# A minibinder against a Strongyloides stercoralis DUF1359 domain-containing protein

Target sequence: MASSKVYKTSPDFVKKIKELILLEKERQTLINELDIYLIGLRDSMRHIVELEAEKMGVCWPSSLEERGYRDISITFVLSGLTKCEELINRIKKNYNMSKKLEELLKKC

Starting binder, 91 residues: MEKIPFDKEKAKELVRDLTKELVDENLKALKKRGINIDEEALRDALYPHVSRFSRGYAERKLFGKELDEEQKKFIKEEAKKEVDEYLDKLK

The two are predicted to dock like this:
């Protein structure tokens, strides 16, 4: 007699389903972190562009060392972009693990 | 993620969490690039940086709407406070 696929209640099957749920929660957390960095980086880049435009027609802020502040601000943007790349790679790895686990469950 | 109404305590928590992450990552990046850091310039760059990230997340993900001017001022003031507290703790 061909076995039914309704044996979804076995302990091993339940554990694999729990693993998929945990992977999805982790992936959503990573996506949320990526959204934070993208939102913040867009605004930071706009700020830098606005400062460069003001430089062409206005005095520099007197309270900041011009060269040091620019280097620090650019570094913050570069650091954020590196973090975005790391998050994207982790999301891809998570998705691939989820896909492999789903294929394993189909073989049951 | 489910949006919630504006809440000062949740905003404070958001700013504190983002401050820790942003300061740690950016100090590491500055050190890696060999940039000499004046502490006052660092703080002056961090205040708006943390404030912009916190406001963006608060508007788009946590509260789901644009903050009014009083709420924006609250985030800005909280960012300055949290940056100063965290940097002082690292010394």
């Amino acid at each position: 007699m061909a076995s039914s696929k309704v044996y979804k209640t076995s302990p091993d099957f339940v554990k694999k389903i729990k693993e998929l749920i945990l992977l999805e929660k982790e992936r959503q957390t990573l996506i949320n972190e990526l959204d934070i960095y993208l939102i913040g980086l867009r605004d930071s880049m706009r700020h830098i562009v606005e400062l460069e435009a003001e430089k062409m027609g206005v005095c520099w802020p007197s309270s900041l060392e011009e060269r040091g502040y620019r280097d620090i601000s650019i570094t913050f943007v570069l650091s954020g972009l590196t973090k975005c790349e790391e998050l994207i790679n982790r999301i891809k790895k998570n998705y691939n693990m989820s896909k492999k686990l789903e294929e394993l469950l189909k073989k049951c | 993620m489910e949006k919630i109404p504006f809440d000062k305590e949740k905003a404070k928590e958001l700013v504190r969490d983002l401050t820790k992450e942003l300061v740690d990552e950016n100090l590491k990046a500055l050190k890696k690039r060999g940039i000499n850091i004046d502490e006052e310039a660092l703080r002056d760059a961090l205040y708006p940086h943390v404030s912009r990230f916190s406001r963006g997340y608060a508007e788009r993900k946590l509260f789901g709407k644009e903050l009014d001017e009083e709420q924006k001022k609250f985030i800005k003031e909280e960012a300055k406070k949290e940056v100063d507290e965290y940097l002082d703790k690292l010394k």

The site has two main helical stretches. Target residues Glu33 to His47 face binder helix 2, while a patch around target Ile72 and Phe76 meets both helices 1 and 2.

Every structure and binding outcome here is a prediction drawn from a modelled interface, not a measurement. Each mutant is made from, and compared with, the reference: the best design so far.

## Helix 2 and the surface around target Gly40

F53H replaces binder Phe53, which lies against target Ile36, Tyr37, Gly40 and Leu41. We would expect this mutant to bind more weakly than the starting design, which remains the reference. It cannot be placed reliably on the target; the smaller, more polar ring probably suits this nonpolar surface poorly.

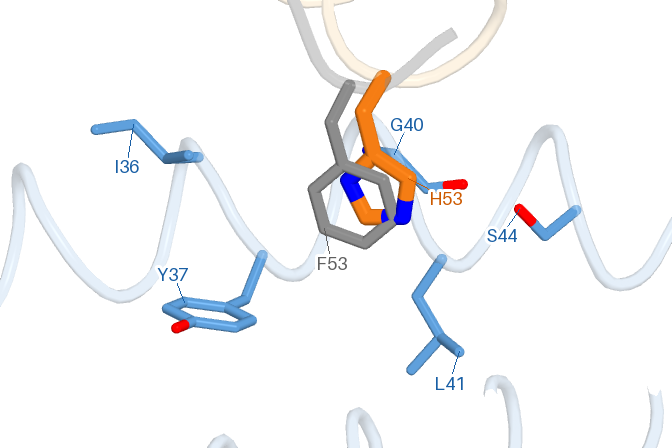
F53H near target Ile36, Tyr37 and Gly40, with the old side chain gray, the new one orange and target residues blue. Each close-up shows one of several predicted models, with close polar atoms joined by dashes; the text goes by what most predictions agree on, which may be fewer bonds.

E40R, R52I and F53Y come together. Binder Glu40 has no lasting partner, Arg52 touches target Asp43 and His47 and hydrogen-bonds to Ser44, and binder Phe53 covers the Gly40 surface. In silico, the trio should raise affinity, and it becomes the reference. The new tyrosine rests on target Tyr37 and Gly40 and hydrogen-bonds to the Leu41 backbone, the isoleucine meets Gly40 and Asp43, and the arginine grazes Glu65. Better packing may outweigh the hydrogen bonds lost to target Ser44 and Tyr37, but no single mutation can be credited.

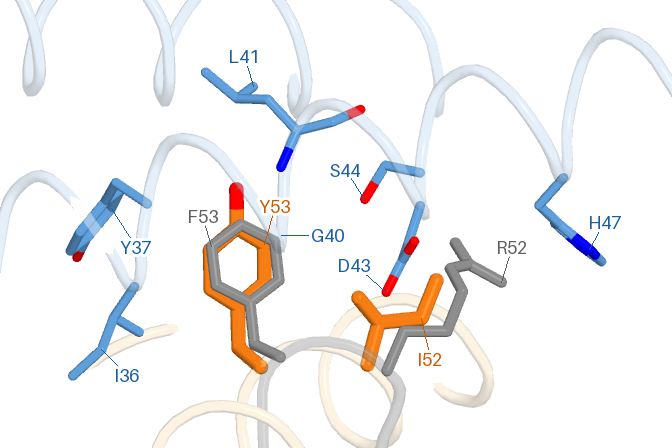
F53Y and R52I near target Tyr37, Gly40, Leu41 and Asp43.

G56L adds a side chain to binder Gly56, which only brushes target Ile36. The mutant gains predicted affinity and is carried forward. The leucine settles against target Ile36 and Ile39, plausibly filling a gap while steadying the helix. Binder Tyr57 and Lys61 also reach target Glu33, the lysine through a salt bridge.

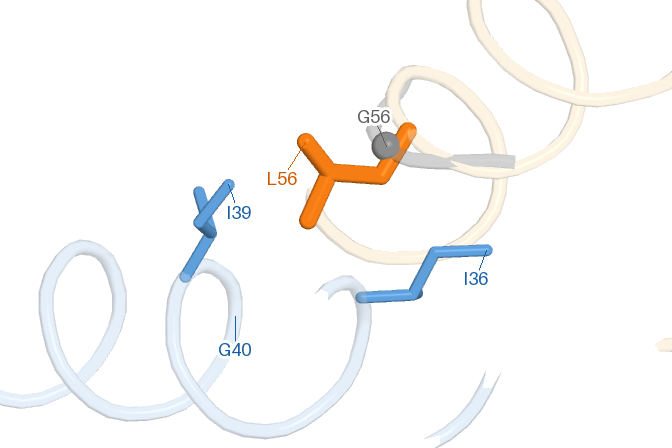
G56L near target Ile36 and Ile39.

Y53I removes the binder ring now spanning target Ile36, Tyr37 and Gly40. We would expect binding far weaker than the reference's. The isoleucine scarcely reaches Gly40. Glycine leaves a shallow hollow on a helix, which a broad ring probably covers better than a short, branched chain.

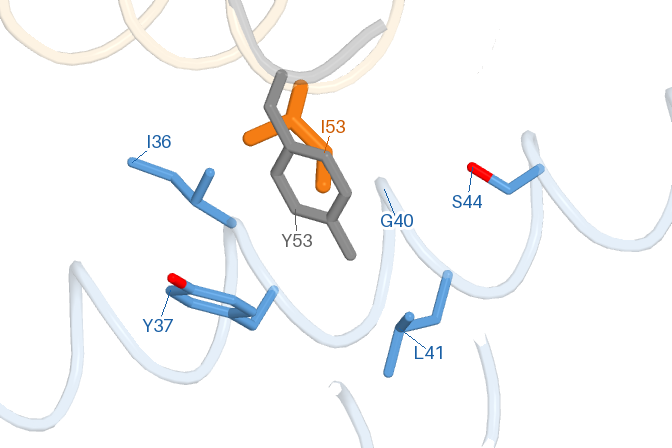
Y53I near target Ile36, Tyr37 and Gly40.

N26I, R40E and I52N alter binder Asn26, against target Phe76; Arg40, beside target Arg67; and Ile52, over target Gly40 and Asp43. In silico, they should lower affinity sharply. The new isoleucine keeps Phe76, the asparagine hydrogen-bonds to Asp43, and the glutamate approaches the similarly charged target Glu65. That repulsion may contribute, as may the loss of binder Arg55's salt bridge to target Asp43.

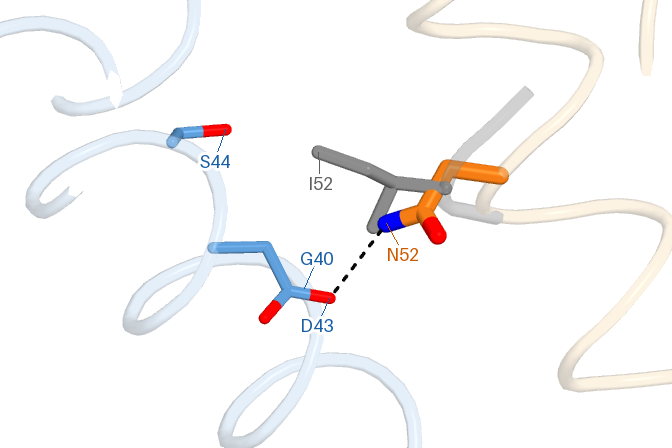
I52N near target Gly40, Asp43 and Ser44.

L22N and R60N replace binder Leu22, which skims target Tyr37, and Arg60, which pairs with target Asp35 and touches Ile36. The mutant loses predicted affinity. Binder Asn22 finds no stable partner, and Asn60 retains only target Ile36, making the missing salt bridge a likely cost.

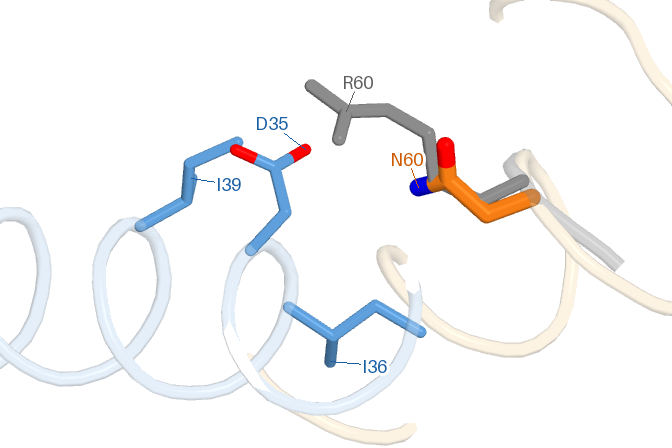
R60N near target Asp35 and Ile36.

L42N, L46A and Y53T change binder Leu42, at the fringe of target Ile72 and Phe76; Leu46, against target Phe76; and Tyr53, over target Gly40. We would expect much weaker binding. No dependable bound arrangement emerges, perhaps because both nonpolar patches lose cover at once.

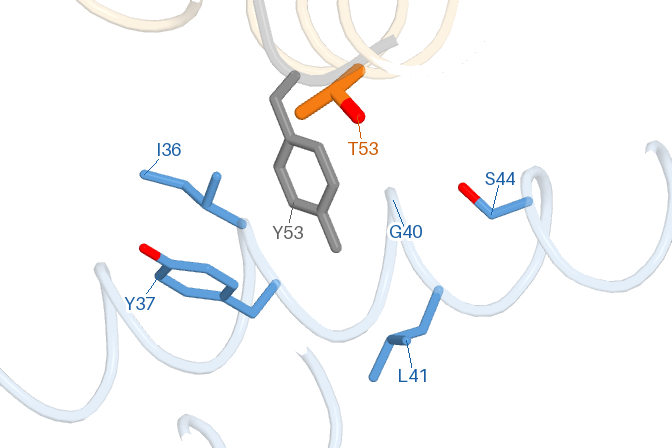
Y53T near target Ile36, Tyr37 and Gly40.

## The rim at target His47, Arg67 and Tyr69

R40D, A45V and I52K alter binder Arg40, beside target Arg67; Ala45, among target Tyr69, Ile72 and Phe76; and Ile52, over target Gly40 and Asp43. In silico, affinity should stay about the same, and the reference stands. The valine keeps alanine's partners, while the aspartate and lysine form salt bridges with Arg67 and Asp43, respectively. Binder Arg55 loses its own bridge to that aspartate, so gains and losses may cancel.

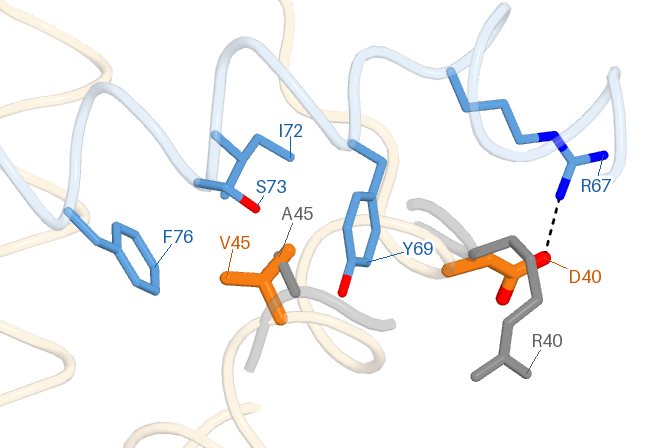
A45V and R40D near target Arg67, Tyr69, Ile72 and Phe76.

D44E and P48V replace binder Asp44, which pairs with target Arg67 and touches Tyr69, and binder Pro48, against target His47. The mutant gains predicted affinity and becomes the reference. The glutamate gives up the salt bridge and lies along target Leu64 and Tyr69; the valine keeps His47. Longer reach could help, as could removing a proline from the helix.

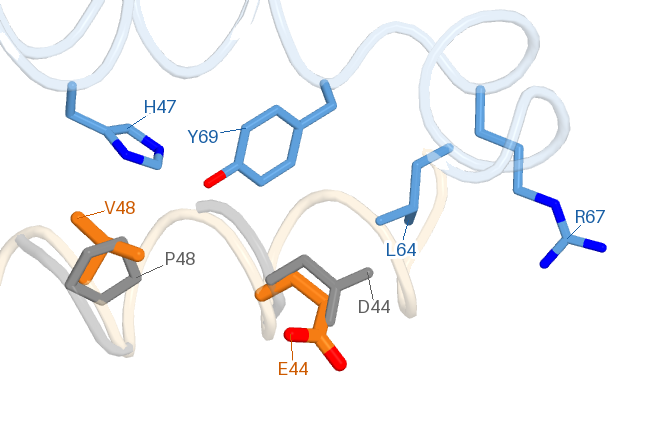
D44E and P48V near target His47, Leu64, Arg67 and Tyr69.

## The target Phe76 patch and the Ile36 end

N26D, A41V and Y57F alter three binder contacts. Asn26 touches target Phe76 and hydrogen-bonds to Ser79; binder Ala41 meets target Arg67 and Tyr69; binder Tyr57 touches target Ile36 and hydrogen-bonds to Glu33. We would expect weaker binding. Both hydrogen bonds disappear, the valine meets target Glu65 and Tyr69, and the phenylalanine lies on Ile36 and Tyr37. Binder Tyr53 and Leu56 lose target Ile36, a possible cause.

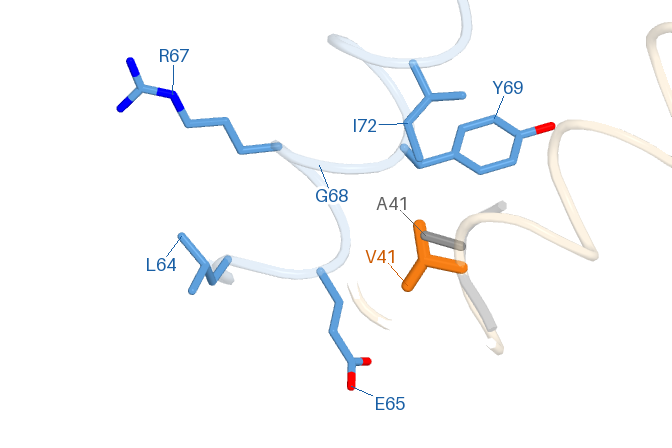
A41V near target Glu65, Arg67 and Tyr69.

L30A and R33L accompany Y57F, which removes the hydroxyl bonded to target Glu33. Binder Leu30 sits among target Ile72, Thr75 and Phe76, and binder Arg33 hydrogen-bonds to that threonine. In silico, the combination should lower affinity greatly. The new alanine and leucine make only glancing contacts, while the phenylalanine meets target Ile36 and Tyr37. Helix 1 probably loses much of its hold.

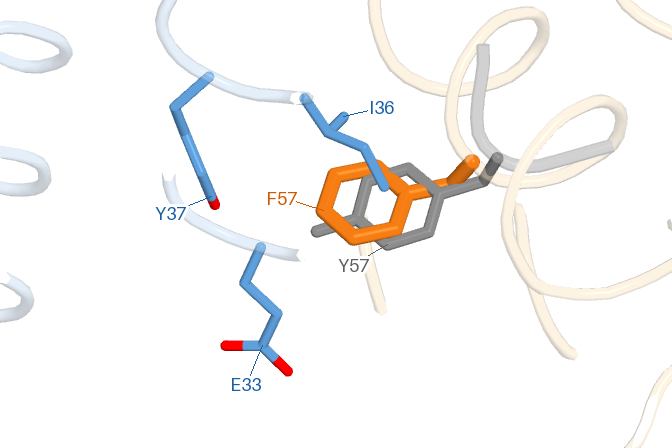
Y57F near target Glu33, Ile36 and Tyr37.

N26D, V48G and Y57F change the binder's partners for target Ser79, His47 and Glu33, respectively. The mutant loses predicted affinity. All three contacts vanish, along with binder Lys61's salt bridge, although the aspartate keeps target Phe76 and the phenylalanine keeps Ile36. Glycine may also loosen helix 2.

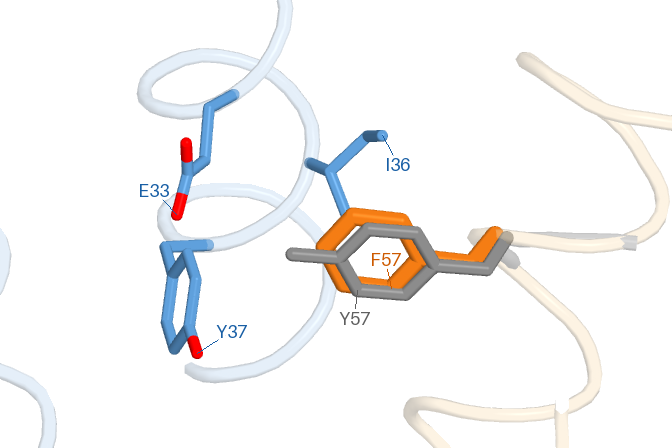
Y57F with target Glu33, Ile36 and Tyr37 alongside.

R33L and Y57F remove the groups that hydrogen-bond to target Thr75 and Glu33, leaving binder Leu30 in place. We would expect binding weaker than the reference's. The new leucine just grazes target Thr75 and Leu78, and the ring exchanges Glu33 for Tyr37. The setback is smaller than with L30A included, suggesting that L30A carries its own cost.

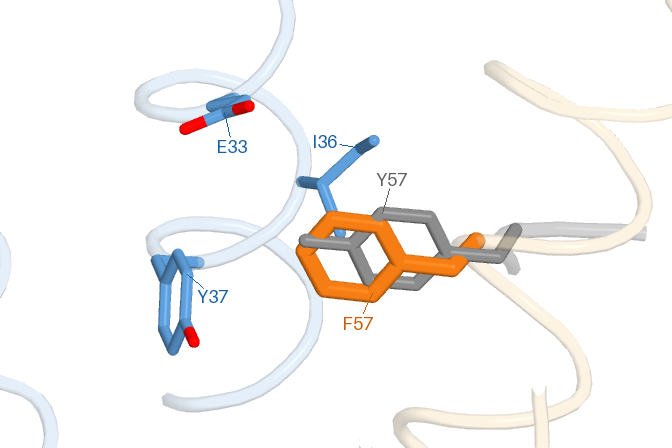
Y57F beside target Glu33, Ile36 and Tyr37.

L30A alone trims the binder leucine touching target Ile72, Thr75 and Phe76. In silico, it should lower affinity. Alanine retains only a slight contact with Thr75, probably leaving the nonpolar patch underfilled, and binder Asn26 loses its bond to target Ser79.

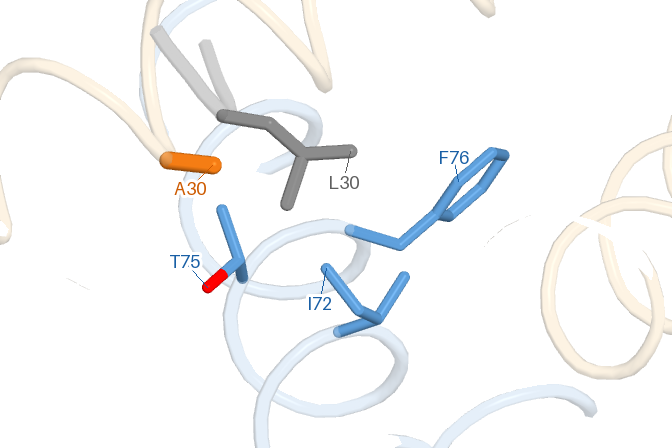
L30A near target Ile72, Thr75 and Phe76.

## The surface at target Tyr37

Y53I, applied to the present reference, replaces the ring over target Ile36, Tyr37 and Gly40. The mutant is predicted to lose a great deal of affinity. Isoleucine holds only Gly40, and a hydrogen bond gained between binder His49 and target Ser44 apparently cannot compensate.

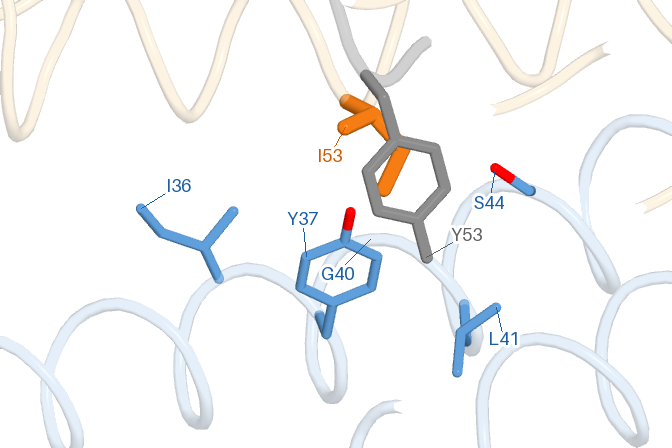
Y53I near target Tyr37, Gly40 and Ser44.

Y53I with Y57F changes both that ring and the one bonded to target Glu33. We would expect weaker binding, though the drop is less severe than for Y53I alone. The isoleucine now reaches target Tyr37 as well as Gly40, and the phenylalanine touches Glu33, Ile36 and Tyr37. Renewed cover of Tyr37 may soften the loss, so Y57F need not be harmful in every setting.

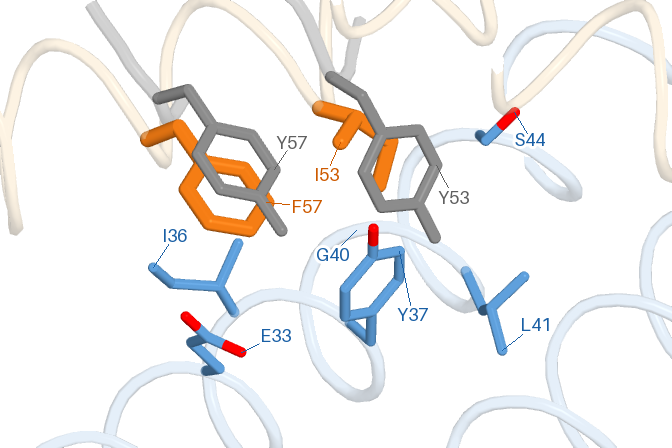
Y53I and Y57F near target Glu33, Ile36, Tyr37 and Gly40.

## Helix 1 and target Ile72 to Ser79

N26D alone puts a charge on the binder position touching target Phe76 and bonded to Ser79. In silico, it should leave affinity about level, and it is not adopted. Aspartate keeps Phe76 without the hydrogen bond, which therefore seems dispensable. The earlier losses involving N26D more likely stem from its companions.

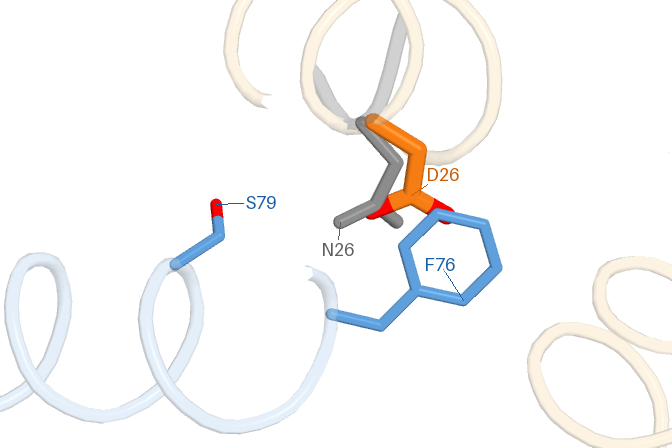
N26D near target Phe76 and Ser79.

N26D, L30A and V48G combine changes opposite target Ser79, the Ile72 patch and His47. The mutant suffers a large loss of predicted affinity. The aspartate retains target Phe76, the alanine hardly reaches Thr75, and the glycine has no persistent contact. Since N26D alone is neutral and L30A alone costs less, V48G probably adds to the damage.

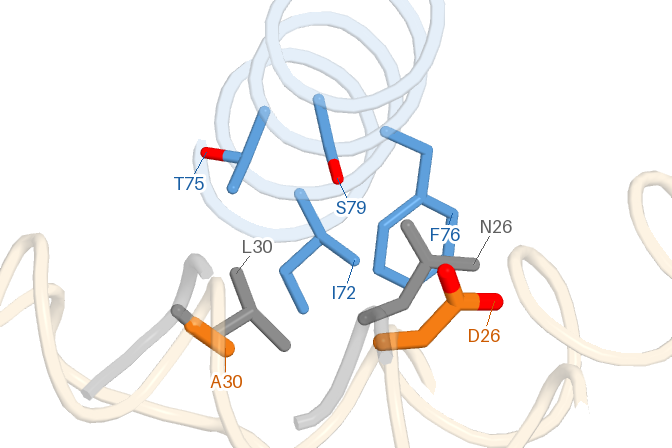
L30A and N26D near target Ile72, Thr75, Phe76 and Ser79.

L30M, A41V and H49L replace binder Leu30 and His49, both touching target Phe76, and binder Ala41, against target Arg67 and Tyr69. We would expect far weaker binding. The methionine meets target Ile72 and Thr75 but misses Phe76, which the new leucine keeps. The valine contacts target Glu65, Gly68 and Tyr69, while binder Glu44 loses that tyrosine. Crowding by valine is possible, but the contacts do not single out a cause.

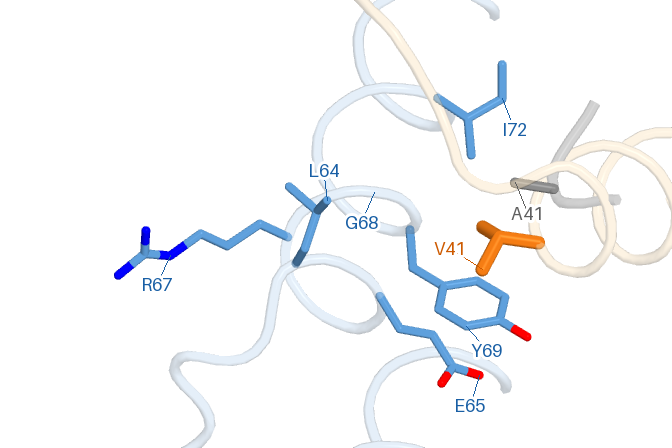
A41V near target Glu65, Gly68 and Tyr69.

## The whole interface

The best design carries E40R, D44E, P48V, R52I, F53Y and G56L. Its interface is modelled with confidence, and it is predicted to bind far better than the starting design.

Final sequence: MEKIPFDKEKAKELVRDLTKELVDENLKALKKRGINIDERALREALYVHVSIYSRLYAERKLFGKELDEEQKKFIKEEAKKEVDEYLDKLK

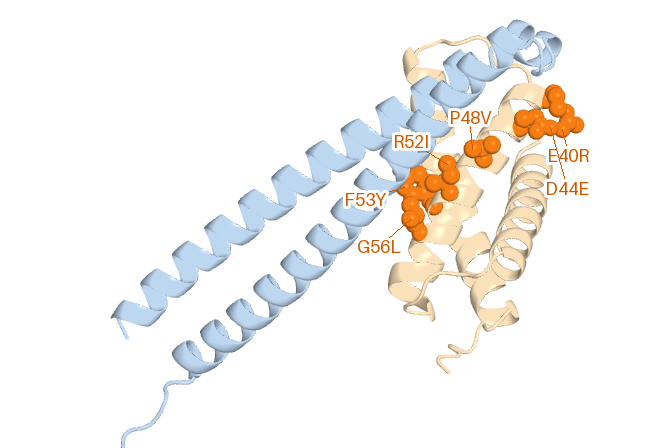
The final complex, with the target pale blue, the binder pale orange and side chains that differ from the start as orange spheres.

The predictions favor a binder that covers both nonpolar patches. Around target Ile36 and Gly40, they favor a large aromatic ring at binder position 53 and leucine at 56. Around target Ile72 and Phe76, they favor leucine at binder position 30. Single mutations support all three choices.

Evidence from combined mutations is less specific, but favors binder Glu44, Val48 and Ile52, and keeping Ala41 and Leu46. Polar partners border the patches: binder Arg55, Arg60 and Lys61 pair with target Asp43, Asp35 and Glu33, and binder Arg33 hydrogen-bonds to target Thr75. Binder position 26 tolerates aspartate, and Arg40 has no steady contact in the final complex. The models argue against histidine or short, branched residues at binder position 53, against alanine at 30, and more tentatively against glycine at 48 or removing the positive charges that face the target's acidic residues.